Engineer: We want an antibody Fv against a rhodanese domain-containing protein from Bdellovibrionales. The site is awkward: a loop with greasy side chains and exposed backbone groups sits beside helices that show charged, polar and aromatic residues. A binder has to bury the grease without leaving the polar groups unpaired. These are the starting sequences, each chain numbered sequentially.

Target: MILTVGLFQLESLALASAPHQFFDLRLQPMALPSARVQACLDRAQVVDSHFLMQHLENFKIGVYEPIILVCEDGRLSNSAALDLANKGYEQVYVVEGGTDGLLREADDFSSSGNIM

Starting binder, heavy and light chains: VH: DVQLQESGPSLVKPSQTLSLTCSVTGDLRYVNQLSWIRKFPGNRLEYMGYVFEDGSTNYNPSLKSRISITRDTSKNQYYLDLNSVTTEDTATYYCANLSLSYWGQGTLVTVSA VL: DIVLTQSPATLSVTPGNSVSLSCRASQSIDDDLHWYQQKSHESPRLLIKYADMKLSGIPSRFSGSGSGTDFTLSINSVETEDFGMYFCQQYDEDSFTFGGGTKLEIK

Analyst: In the starting model, heavy Tyr30 and Tyr102 cover the target's loop around Pro29, while heavy Tyr50, Phe52 and Glu53 face Phe51 and the helix carrying His55. Light Lys49, Tyr50 and Phe96 work around Leu27, Asp48 and Phe51. Keep in mind that every structure and every outcome we discuss is computed; nothing here has been measured.

Engineer: First candidate: on the heavy chain, leucine in place of Asn32, alanine in place of Asp54 and leucine in place of Ser56. Asn32 only grazes target Gln45 and Val46, Asp54 hydrogen-bonds to target Asn58, and Ser56 sits lightly against Gln54 and Asn58. Is binding impaired by these mutations?

Analyst: Yes, impaired, according to the prediction, so the starting design remains the current lead. Leu32 touches no more than Asn32 did, Ala54 has no steady contact, and Leu56 now packs against Asn58. A likely reason is that a greasy contact with a polar asparagine doesn't repay the lost hydrogen bond, though the three mutations can't be separated.

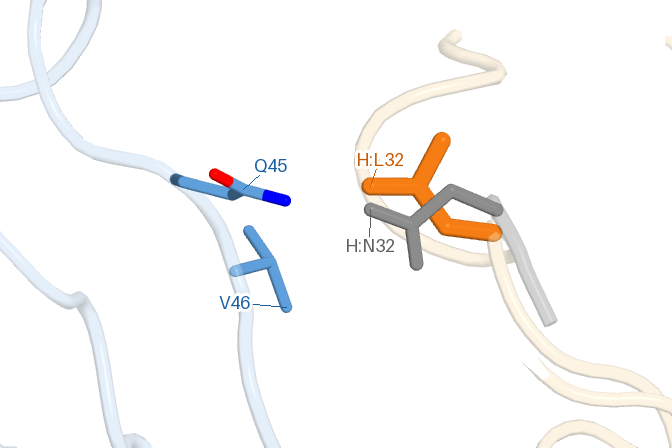
Close-up of leucine in place of heavy Asn32, with the old side chain gray, the new one orange and target residues Gln45 and Val46 blue. Only one of the repeated predictions is pictured each time, with dashes for its possible hydrogen bonds; a bond that most other predictions lack is treated as absent in the text.

Engineer: Next candidate: heavy asparagine in place of Gln33, heavy valine in place of Ser101 and light arginine in place of Tyr91. Gln33 brushes target Val46. Ser101 packs on Gln28 and hydrogen-bonds to it through its own backbone; light Tyr91 does the same with His50 and also packs on Phe51. Tell me plainly whether this helps or harms the binder's binding.

Analyst: Neither, really; the predicted binding is about the same, and the current lead is unchanged. Asn33 loses its slight contact, and both backbone hydrogen bonds disappear. Yet Val101 still packs on Gln28, and Arg91 still packs on His50 and Phe51. That retained packing may be why little changes.

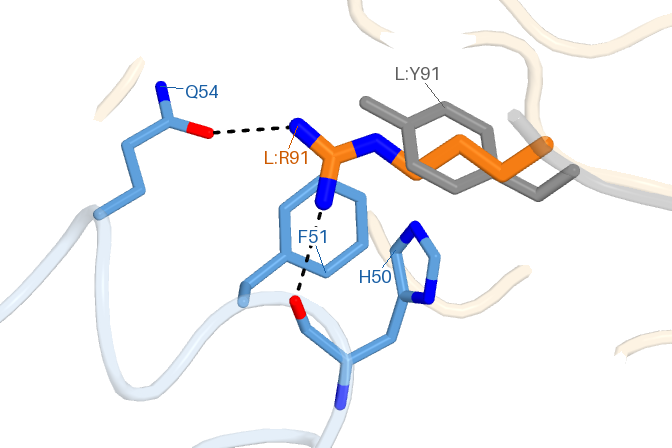
Close-up of arginine in place of light Tyr91, with target residues His50, Phe51 and Gln54.

Engineer: Now two light-chain mutations: arginine in place of Lys49 and glutamate in place of Tyr50. Lys49 packs on target Leu27 and forms a salt bridge with Asp48. Tyr50 packs on Leu27 and Leu76 and hydrogen-bonds to Ser49. If we swap in this variant, does the binder hold onto the target any differently?

Analyst: Yes, it is predicted to lose hold, and the current lead stays. Arg49 packs on Leu27 and Leu76 but makes no salt bridge in this model, while Glu50 trades its packing for a hydrogen bond to His50. Farther off, heavy Tyr30 loses its packing on Met30 and its hydrogen bonds to the target's backbone. Replacing an aromatic ring with a charged side chain beside two leucines probably costs something, but the pair was changed together.

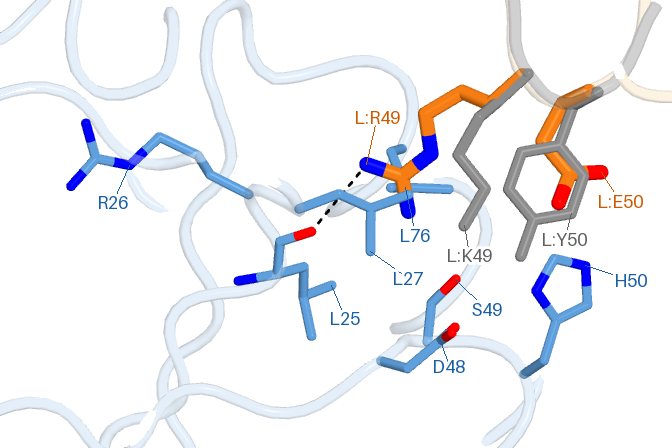
Close-up of arginine in place of light Lys49 and glutamate in place of light Tyr50, with target residues including Leu27, Asp48, His50 and Leu76.

Engineer: The next candidate has heavy phenylalanine in place of Tyr30, tyrosine in place of Phe52 and phenylalanine in place of Tyr102, plus light isoleucine in place of Phe96. Tyr30 packs on target Pro29, Met30 and Val46 and hydrogen-bonds to the backbone of Met30 and Ala31. Phe52 covers Phe51, Gln54, His55 and Asn58. Tyr102 packs on Gln28 and Pro29 and bonds to Pro29's backbone; light Phe96 packs on Phe51. Assume all four were introduced. Is binding to the target predicted to drop?

Analyst: No, it is predicted to stay level, and the current lead carries on. Phe30 keeps the packing but loses the hydrogen bonds, as expected without a hydroxyl. Tyr52 narrows its contacts to His55, gaining a hydrogen bond there. Phe102 only grazes Pro29, and Ile96 has no steady contact. With so much lost, the contacts don't explain the level result.

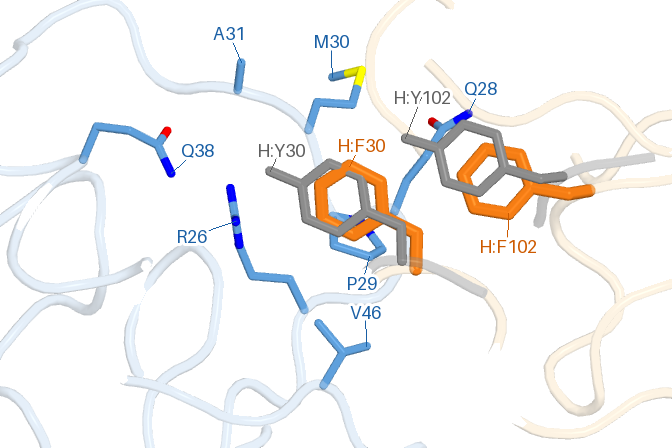
Close-up of phenylalanine in place of heavy Tyr30 and of heavy Tyr102, with target residues including Pro29, Met30, Ala31 and Val46.

Engineer: Next: heavy threonine in place of Glu53 and valine in place of Tyr102, with light leucine in place of Tyr50 and histidine in place of Ser56. Glu53 hydrogen-bonds to target Gln45 and His55 and packs on His55 and Phe59. We've covered Tyr102 and light Tyr50; light Ser56 merely skims Gln28. Is binding impaired by these mutations?

Analyst: Yes, severely impaired in the prediction; the current lead holds. The modelled pose shifts, and neither Thr53 nor Val102 keeps a steady contact. Light Leu50 packs on Leu76 and hydrogen-bonds to Arg75 through its backbone, while His56 still just skims Gln28. The smaller heavy side chains probably leave the surface poorly covered, but no single mutation can be blamed.

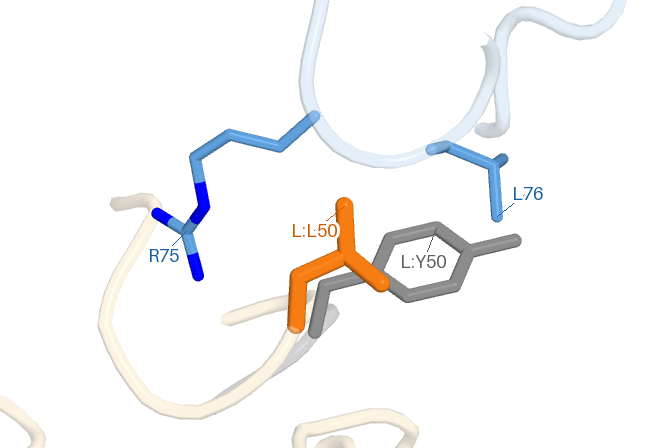
Close-up of leucine in place of light Tyr50, the old binder laid onto the new pose, with target residues Arg75 and Leu76.

Engineer: Now three heavy mutations on the starting design: tryptophan in place of Tyr30, aspartate in place of Gln33 and tyrosine in place of Glu53. The old contacts are as described: Tyr30 on the loop, Gln33 barely at Val46, Glu53 at Gln45, His55 and Phe59. Tell me plainly whether this helps or harms the binder's binding.

Analyst: Helps, by prediction, and this becomes the current lead, carrying all three mutations. Trp30 still packs on Pro29, Met30 and Val46, without the hydrogen bonds. Asp33 has no steady contact. Tyr53 packs on Val47, His55 and Phe59 and keeps a hydrogen bond to His55. A plausible reason is the aromatic surface at 53, though the others came with it.

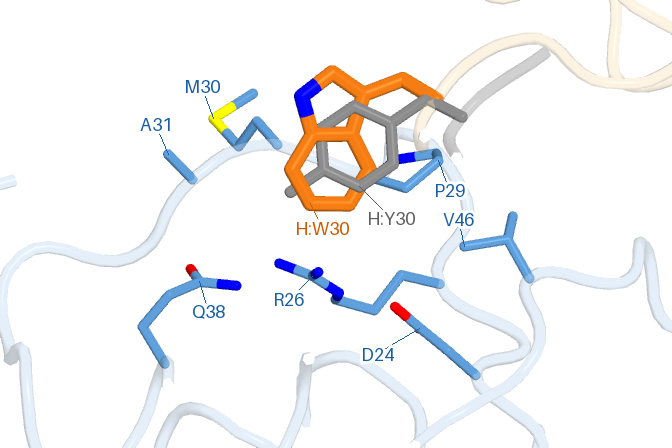
Close-up of tryptophan in place of heavy Tyr30, with target residues including Pro29, Met30, Ala31 and Val46.

Engineer: From that lead, four heavy mutations: arginine in place of Trp30, arginine in place of Asn32, tryptophan in place of Leu34 and glutamate in place of Tyr53. Trp30 and Tyr53 have the contacts you just gave, Asn32 grazes Gln45 and Val46, and Leu34 touches nothing on the target. If we swap in this variant, does the binder hold on any differently?

Analyst: Yes, it is predicted to lose hold, and the current lead stays. Neither arginine finds a steady contact, and Trp34 finds none either. Glu53 keeps His55 and Phe59 but not Val47. The salt bridge between heavy Arg29 and target Asp42 also goes. Losing aromatic packing on the greasy loop is a likely contributor, not an isolated cause.

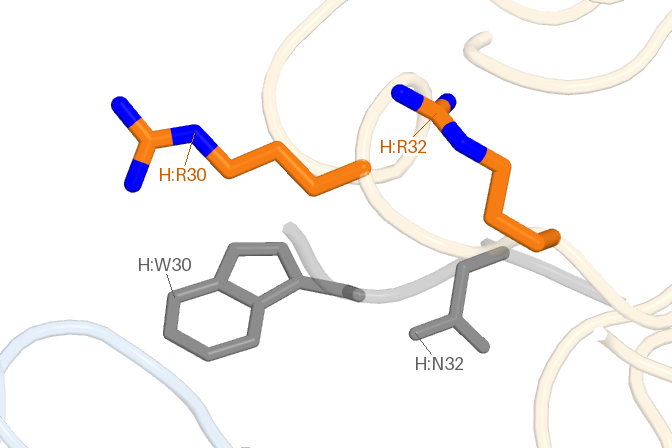
Close-up of arginine in place of heavy Trp30 and of heavy Asn32, the old binder laid onto the new pose, with no target residue close enough to be drawn.

Engineer: Another candidate: heavy phenylalanine in place of Ser101, light threonine in place of Asp32 and light alanine in place of Tyr91. In the current lead, Ser101 hydrogen-bonds to the backbone of target Leu27, bonds through its own backbone to Gln28 and packs there. Light Asp32 hydrogen-bonds to and packs on His50; Tyr91 packs on His50 and Phe51. Assume these were introduced. Is binding predicted to drop?

Analyst: Yes, predicted to drop sharply; the current lead is kept. The model can't place this variant on the target with confidence, so there are no new contacts to read. Phenylalanine's bulk at 101 may be hard to fit, but that is a guess, and the light-chain changes may matter as much.

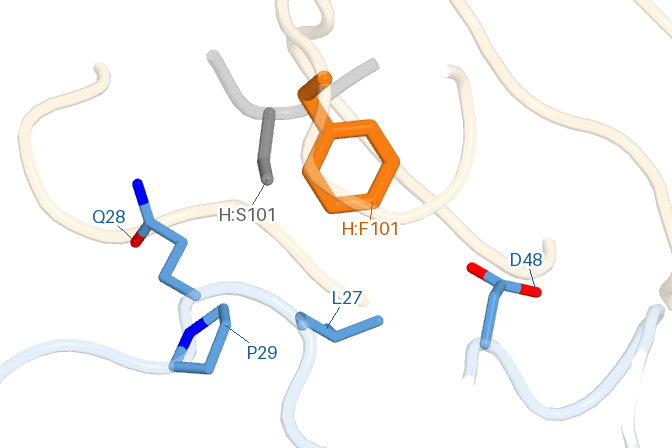
Close-up of phenylalanine in place of heavy Ser101, with target residues Leu27, Gln28, Pro29 and Asp48.

Engineer: Now heavy lysine in place of Arg29, tyrosine in place of Trp30 and proline in place of Asn32, with light proline in place of Glu93. Arg29 forms the salt bridge with target Asp42, Trp30 packs on Pro29, Met30 and Val46, Asn32 barely makes contact, and Glu93 makes none. Is binding impaired by these mutations?

Analyst: Not at all; it's predicted to be enhanced, and this is the new current lead. Lys29 keeps the salt bridge. Tyr30 packs on Pro29, Met30 and Ala31 and hydrogen-bonds to Ala31's backbone and to Gln38. Pro32 packs on Val46, while light Pro93 touches nothing. Tyrosine's mix of ring and hydroxyl suits a loop that is both greasy and polar, which may be part of the gain.

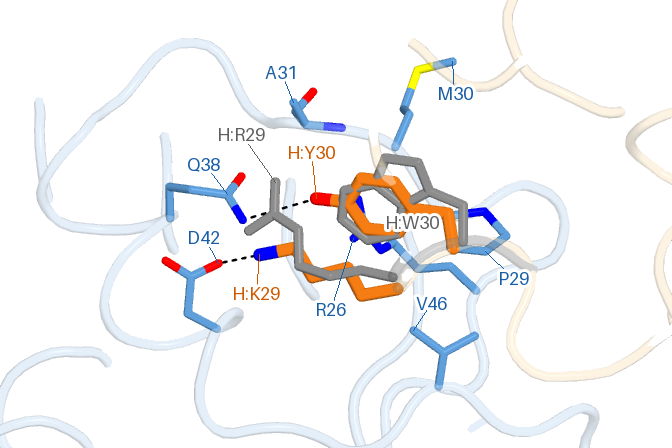
Close-up of tyrosine in place of heavy Trp30 and lysine in place of heavy Arg29, with target residues including Pro29, Ala31, Gln38 and Asp42.

Engineer: Next, heavy glycine in place of Tyr53 and light isoleucine in place of Tyr91. Tyr53 now packs on target Gln45, Val47, His55 and Phe59 and hydrogen-bonds to His55. Light Tyr91 packs on His50 and Phe51, with a backbone hydrogen bond to His50. Tell me plainly whether this helps or harms the binder's binding.

Analyst: Harms, the prediction says, and the current lead stays. Gly53 barely reaches Phe59. Ile91 keeps its packing but loses the backbone hydrogen bond. Glycine has no side chain to fill tyrosine's place, so position 53 is a reasonable suspect, though not a proven one.

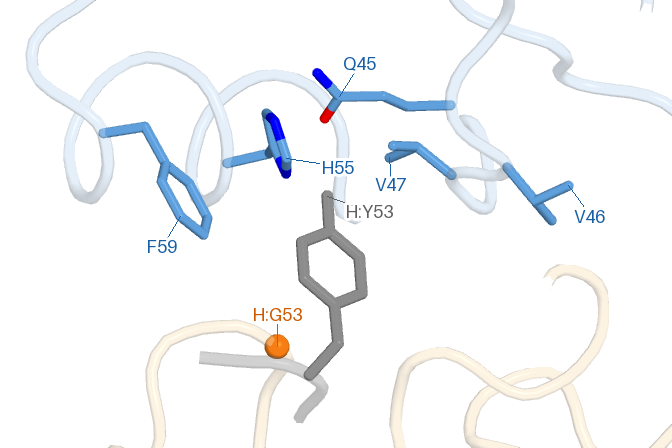
Close-up of glycine in place of heavy Tyr53, with target residues including Gln45, Val47, His55 and Phe59.

Engineer: What about heavy asparagine in place of Asp33, heavy glutamate in place of Tyr53 and light aspartate in place of Pro93? Asp33 and Pro93 have no steady target contact; Tyr53 is as you just described. If we swap in this variant, does the binder hold on any differently?

Analyst: Yes, its hold is predicted to weaken, leaving the current lead in place. Asn33 and Asp93 still touch nothing. Glu53 keeps the His55 hydrogen bond and packs on His55 and Phe59, but loses Gln45 and Val47. Heavy Tyr30 also loses Ala31 packing and its Gln38 hydrogen bond. Glutamate offers less greasy surface than tyrosine, a probable part of the loss.

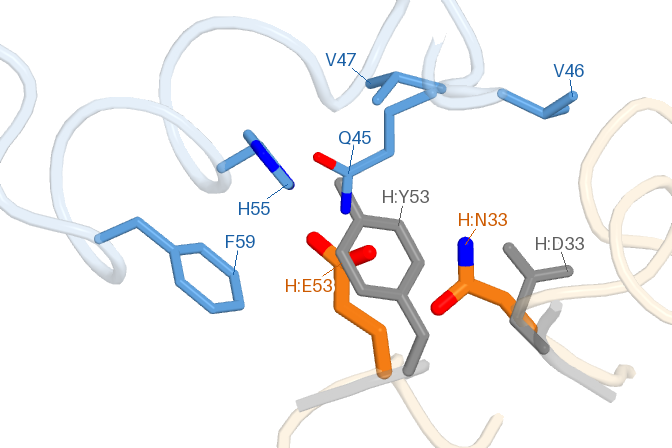
Close-up of glutamate in place of heavy Tyr53 and asparagine in place of heavy Asp33, with target residues including Gln45, Val47, His55 and Phe59.

Engineer: Next candidate: heavy phenylalanine in place of Tyr30, heavy leucine in place of Phe52 and light leucine in place of Phe96. Tyr30 has its loop packing and two hydrogen bonds, Phe52 packs on target Phe51, Gln54 and His55, and Phe96 packs on Phe51. Assume these were introduced. Is binding predicted to drop?

Analyst: Yes, predicted to drop, so the current lead remains. Phe30 keeps its packing but neither hydrogen bond. Leu52 reaches only Gln54, and light Leu96 has no steady contact. Heavy Tyr53 also loses Val47 and its bond to His55. Less aromatic surface facing Phe51 is a likely factor, shared among the mutations.

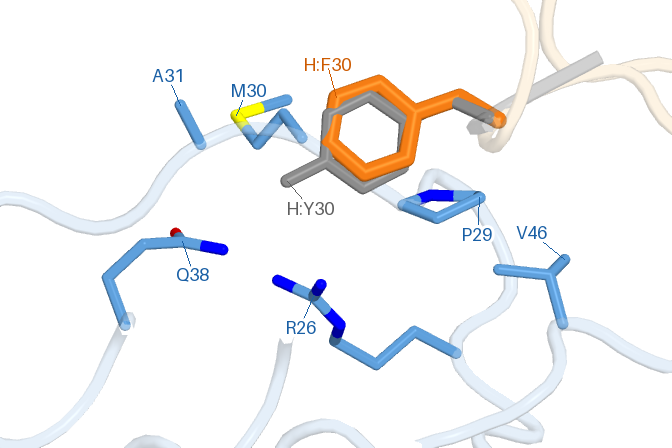
Close-up of phenylalanine in place of heavy Tyr30, with target residues including Pro29, Met30, Ala31 and Gln38.

Engineer: Now heavy valine in place of Ser101 and light asparagine in place of Asp31. Ser101 bonds to Leu27's backbone, bonds through its own backbone to Gln28 and packs on Gln28. Asp31 makes no steady contact. Is binding impaired by these mutations?

Analyst: Not at all; it's enhanced in the prediction, and this pair joins the current lead. Val101 keeps only the packing on Gln28, and Asn31 still touches nothing. Elsewhere, heavy Ser56 gains a hydrogen bond to Gln54. The contacts don't really explain the improvement.

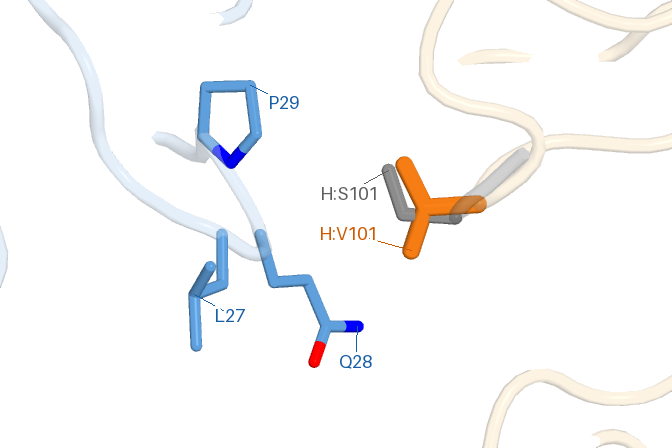
Close-up of valine in place of heavy Ser101, with target residues Leu27, Gln28 and Pro29.

Engineer: From there, heavy phenylalanine in place of Pro32, asparagine in place of Ser56 and phenylalanine in place of Tyr102, plus light tyrosine in place of Phe96. Pro32 packs on target Val46, Ser56 hydrogen-bonds to Gln54, Tyr102 packs on Pro29 and bonds to its backbone, and Phe96 packs on Phe51. Tell me plainly whether this helps or harms the binder's binding.

Analyst: Harms, and badly, by prediction; the current lead stands. Phe32 and Asn56 only graze Gln45 and Asn58, and Phe102 only grazes Pro29. Light Tyr96 still packs on Phe51. Heavy Tyr30 loses its Gln38 bond, and heavy Tyr50 its packing on Phe51. Lost polar contacts probably contribute, but four mutations are tangled together.

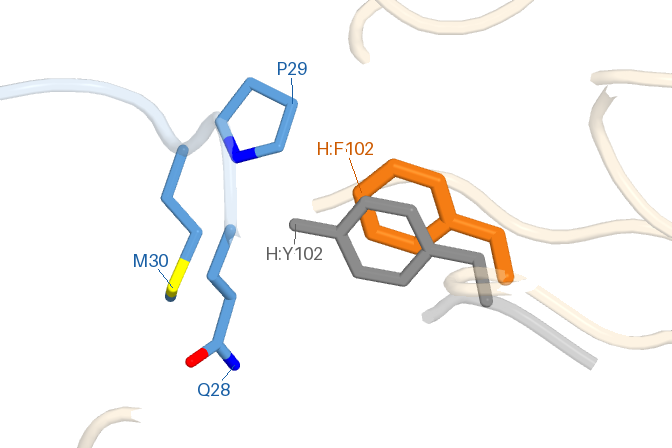
Close-up of phenylalanine in place of heavy Tyr102, with target residues Gln28, Pro29 and Met30.

Engineer: Next: heavy isoleucine in place of Tyr30, glycine in place of Asp54 and methionine in place of Ser56, with light tyrosine in place of Asp52. Tyr30 now packs on Val46 as well as the loop and keeps both hydrogen bonds. Asp54 bonds to target Asn58 and packs on Asn58 and Phe59, Ser56 bonds to Gln54, and light Asp52 grazes Arg75. If we swap in this variant, does the binder hold on any differently?

Analyst: Yes, it is predicted to lose much of its hold, and the current lead is untouched. Ile30 packs only on Pro29, Gly54 grazes Phe59, Met56 packs on Asn58, and Tyr52 still just grazes Arg75. Isoleucine has neither ring nor hydroxyl, so it can't replace what Tyr30 does; how much of the loss that explains is unclear.

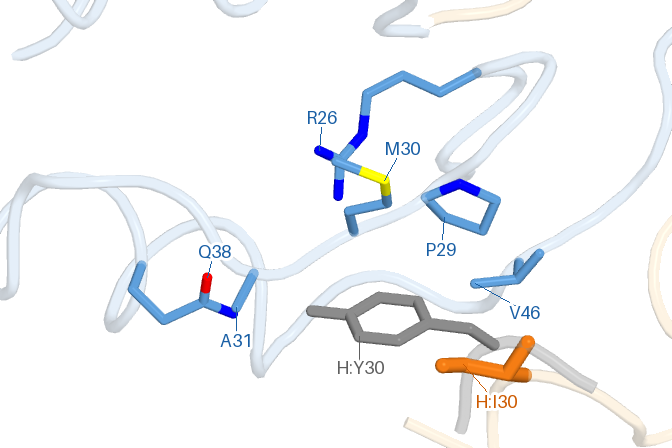
Close-up of isoleucine in place of heavy Tyr30, with target residues including Pro29, Met30, Ala31 and Gln38.

Engineer: Now heavy glutamine in place of Lys29, heavy tryptophan in place of Tyr30 and light arginine in place of Lys49. Lys29 pairs with target Asp42 and hydrogen-bonds to Leu41's backbone, Tyr30 is as before, and light Lys49 packs on Leu27 and pairs with Asp48. Assume these were introduced. Is binding predicted to drop?

Analyst: Yes, predicted to drop sharply; the current lead stays. Gln29 and Trp30 have no steady contact, whereas light Arg49 keeps both the packing and the salt bridge. Glutamine carries no charge to pair with Asp42, a likely part of the loss. Tryptophan did sit on this loop in an earlier lead, so it isn't ruled out everywhere.

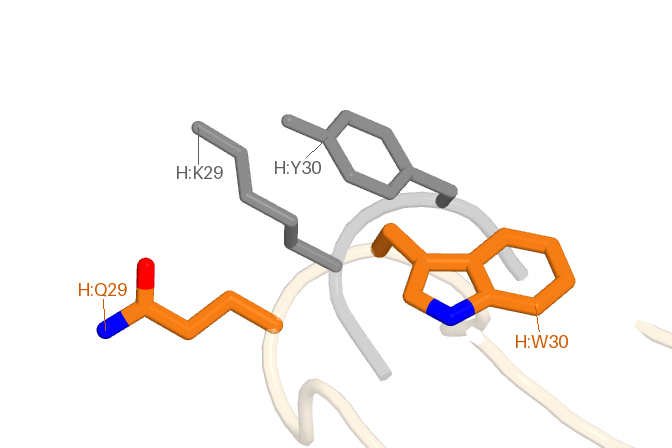
Close-up of tryptophan in place of heavy Tyr30 and glutamine in place of heavy Lys29, the old binder laid onto the new pose, with no target residue close enough to be drawn.

Engineer: Take just two heavy mutations: phenylalanine in place of Tyr30 and leucine in place of Phe52. Phe52 now packs on target Val47, Phe51, Gln54 and His55; Tyr30 is unchanged. Is binding impaired by these mutations?

Analyst: Yes, severely impaired, the model predicts, and the current lead holds. Phe30 keeps Pro29, Met30 and Ala31 but loses Val46 and both hydrogen bonds. Leu52 barely touches Gln54, and Tyr53 loses Val47. So this pair is harmful even with light Phe96 intact. Leucine's smaller, non-aromatic side chain is a likely factor, but the two aren't separated.

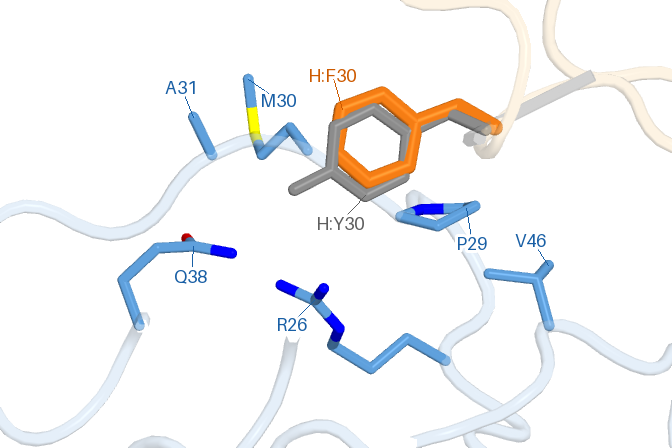
Close-up of phenylalanine in place of heavy Tyr30, with target residues including Pro29, Met30, Ala31 and Val46.

Engineer: And heavy glutamate in place of Tyr53 with light isoleucine in place of Phe96? Tyr53 covers target Gln45, Val47, His55 and Phe59 and bonds to His55; Phe96 packs on Phe51. Tell me plainly whether this helps or harms the binder's binding.

Analyst: Harms, by prediction, and the current lead is retained. Glu53 keeps His55 and Phe59 but loses Gln45 and Val47, and Ile96 has no steady contact. Tyr30 also loses its Gln38 bond, and Pro32 its packing on Val46. Reduced aromatic contact is the likely theme, with the blame shared.

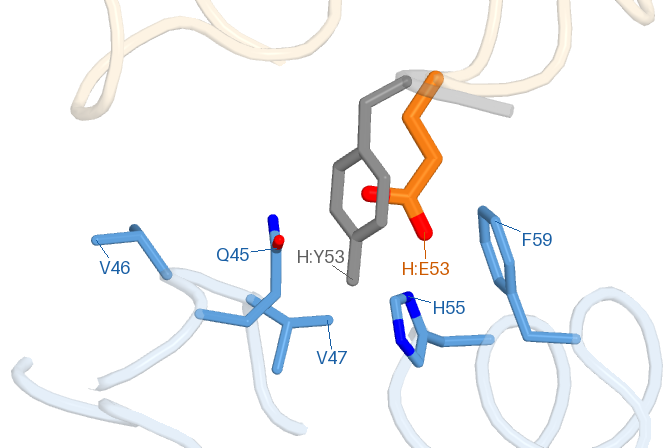
Close-up of glutamate in place of heavy Tyr53, with target residues including Gln45, Val47, His55 and Phe59.

Engineer: Which design is best overall, and how does it differ from the start?

Analyst: The one that brought in heavy Val101 and light Asn31. It's predicted to bind far better than the start. Its heavy chain carries Lys29, Pro32, Asp33, Tyr53 and Val101, its light chain Asn31 and Pro93; heavy 30 is tyrosine again.

Best design, heavy and light chains: VH: DVQLQESGPSLVKPSQTLSLTCSVTGDLKYVPDLSWIRKFPGNRLEYMGYVFYDGSTNYNPSLKSRISITRDTSKNQYYLDLNSVTTEDTATYYCANLSLVYWGQGTLVTVSA VL: DIVLTQSPATLSVTPGNSVSLSCRASQSIDNDLHWYQQKSHESPRLLIKYADMKLSGIPSRFSGSGSGTDFTLSINSVETEDFGMYFCQQYDPDSFTFGGGTKLEIK

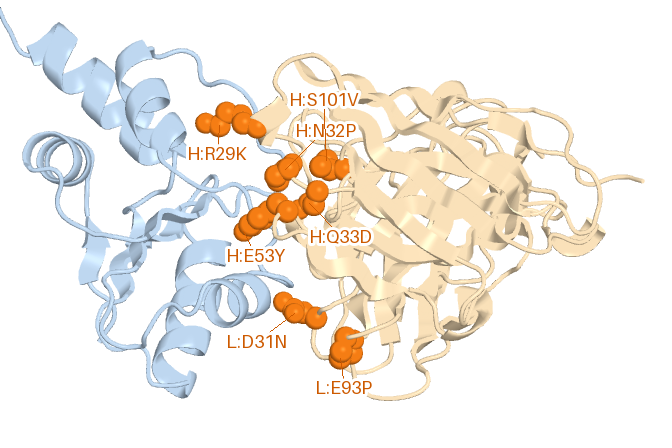
The whole final complex, with the target pale blue, the binder pale orange and the side chains that differ from the start shown as orange spheres.

Engineer: So what does this target want from a binder?

Analyst: The predictions favor aromatic side chains that can also hydrogen-bond. Heavy 30 does best as tyrosine, on the Pro29 loop and near Gln38. Phenylalanine there was level once and worse twice, tryptophan worked in one setting and failed in another, and arginine and isoleucine appeared only in losing groups. Heavy 53 also favors tyrosine, against Val47, His55 and Phe59: glutamate in its place lost ground three times and glycine once, always with companions.

Keep a broad aromatic at heavy 52, since leucine featured in two losses. Keep a positive charge at heavy 29 for Asp42, and lysine at light 49 for Asp48; arginine at 49 kept that salt bridge in only one of two models. At heavy 54 and 56, the safer reading is to keep the small polar aspartate and serine facing Asn58 and Gln54, as every replacement sat in a losing group.

Small valine is accepted at heavy 101, while phenylalanine came with a sharp loss. Tyrosine at heavy 102 and light 50, and phenylalanine at light 96, look worth keeping, though changes at 102 and 96 were tolerated once. Avoid trimming several aromatics together, or putting greasy side chains where polar ones pair. Most mutations arrived in groups, so treat these as leanings to test one at a time.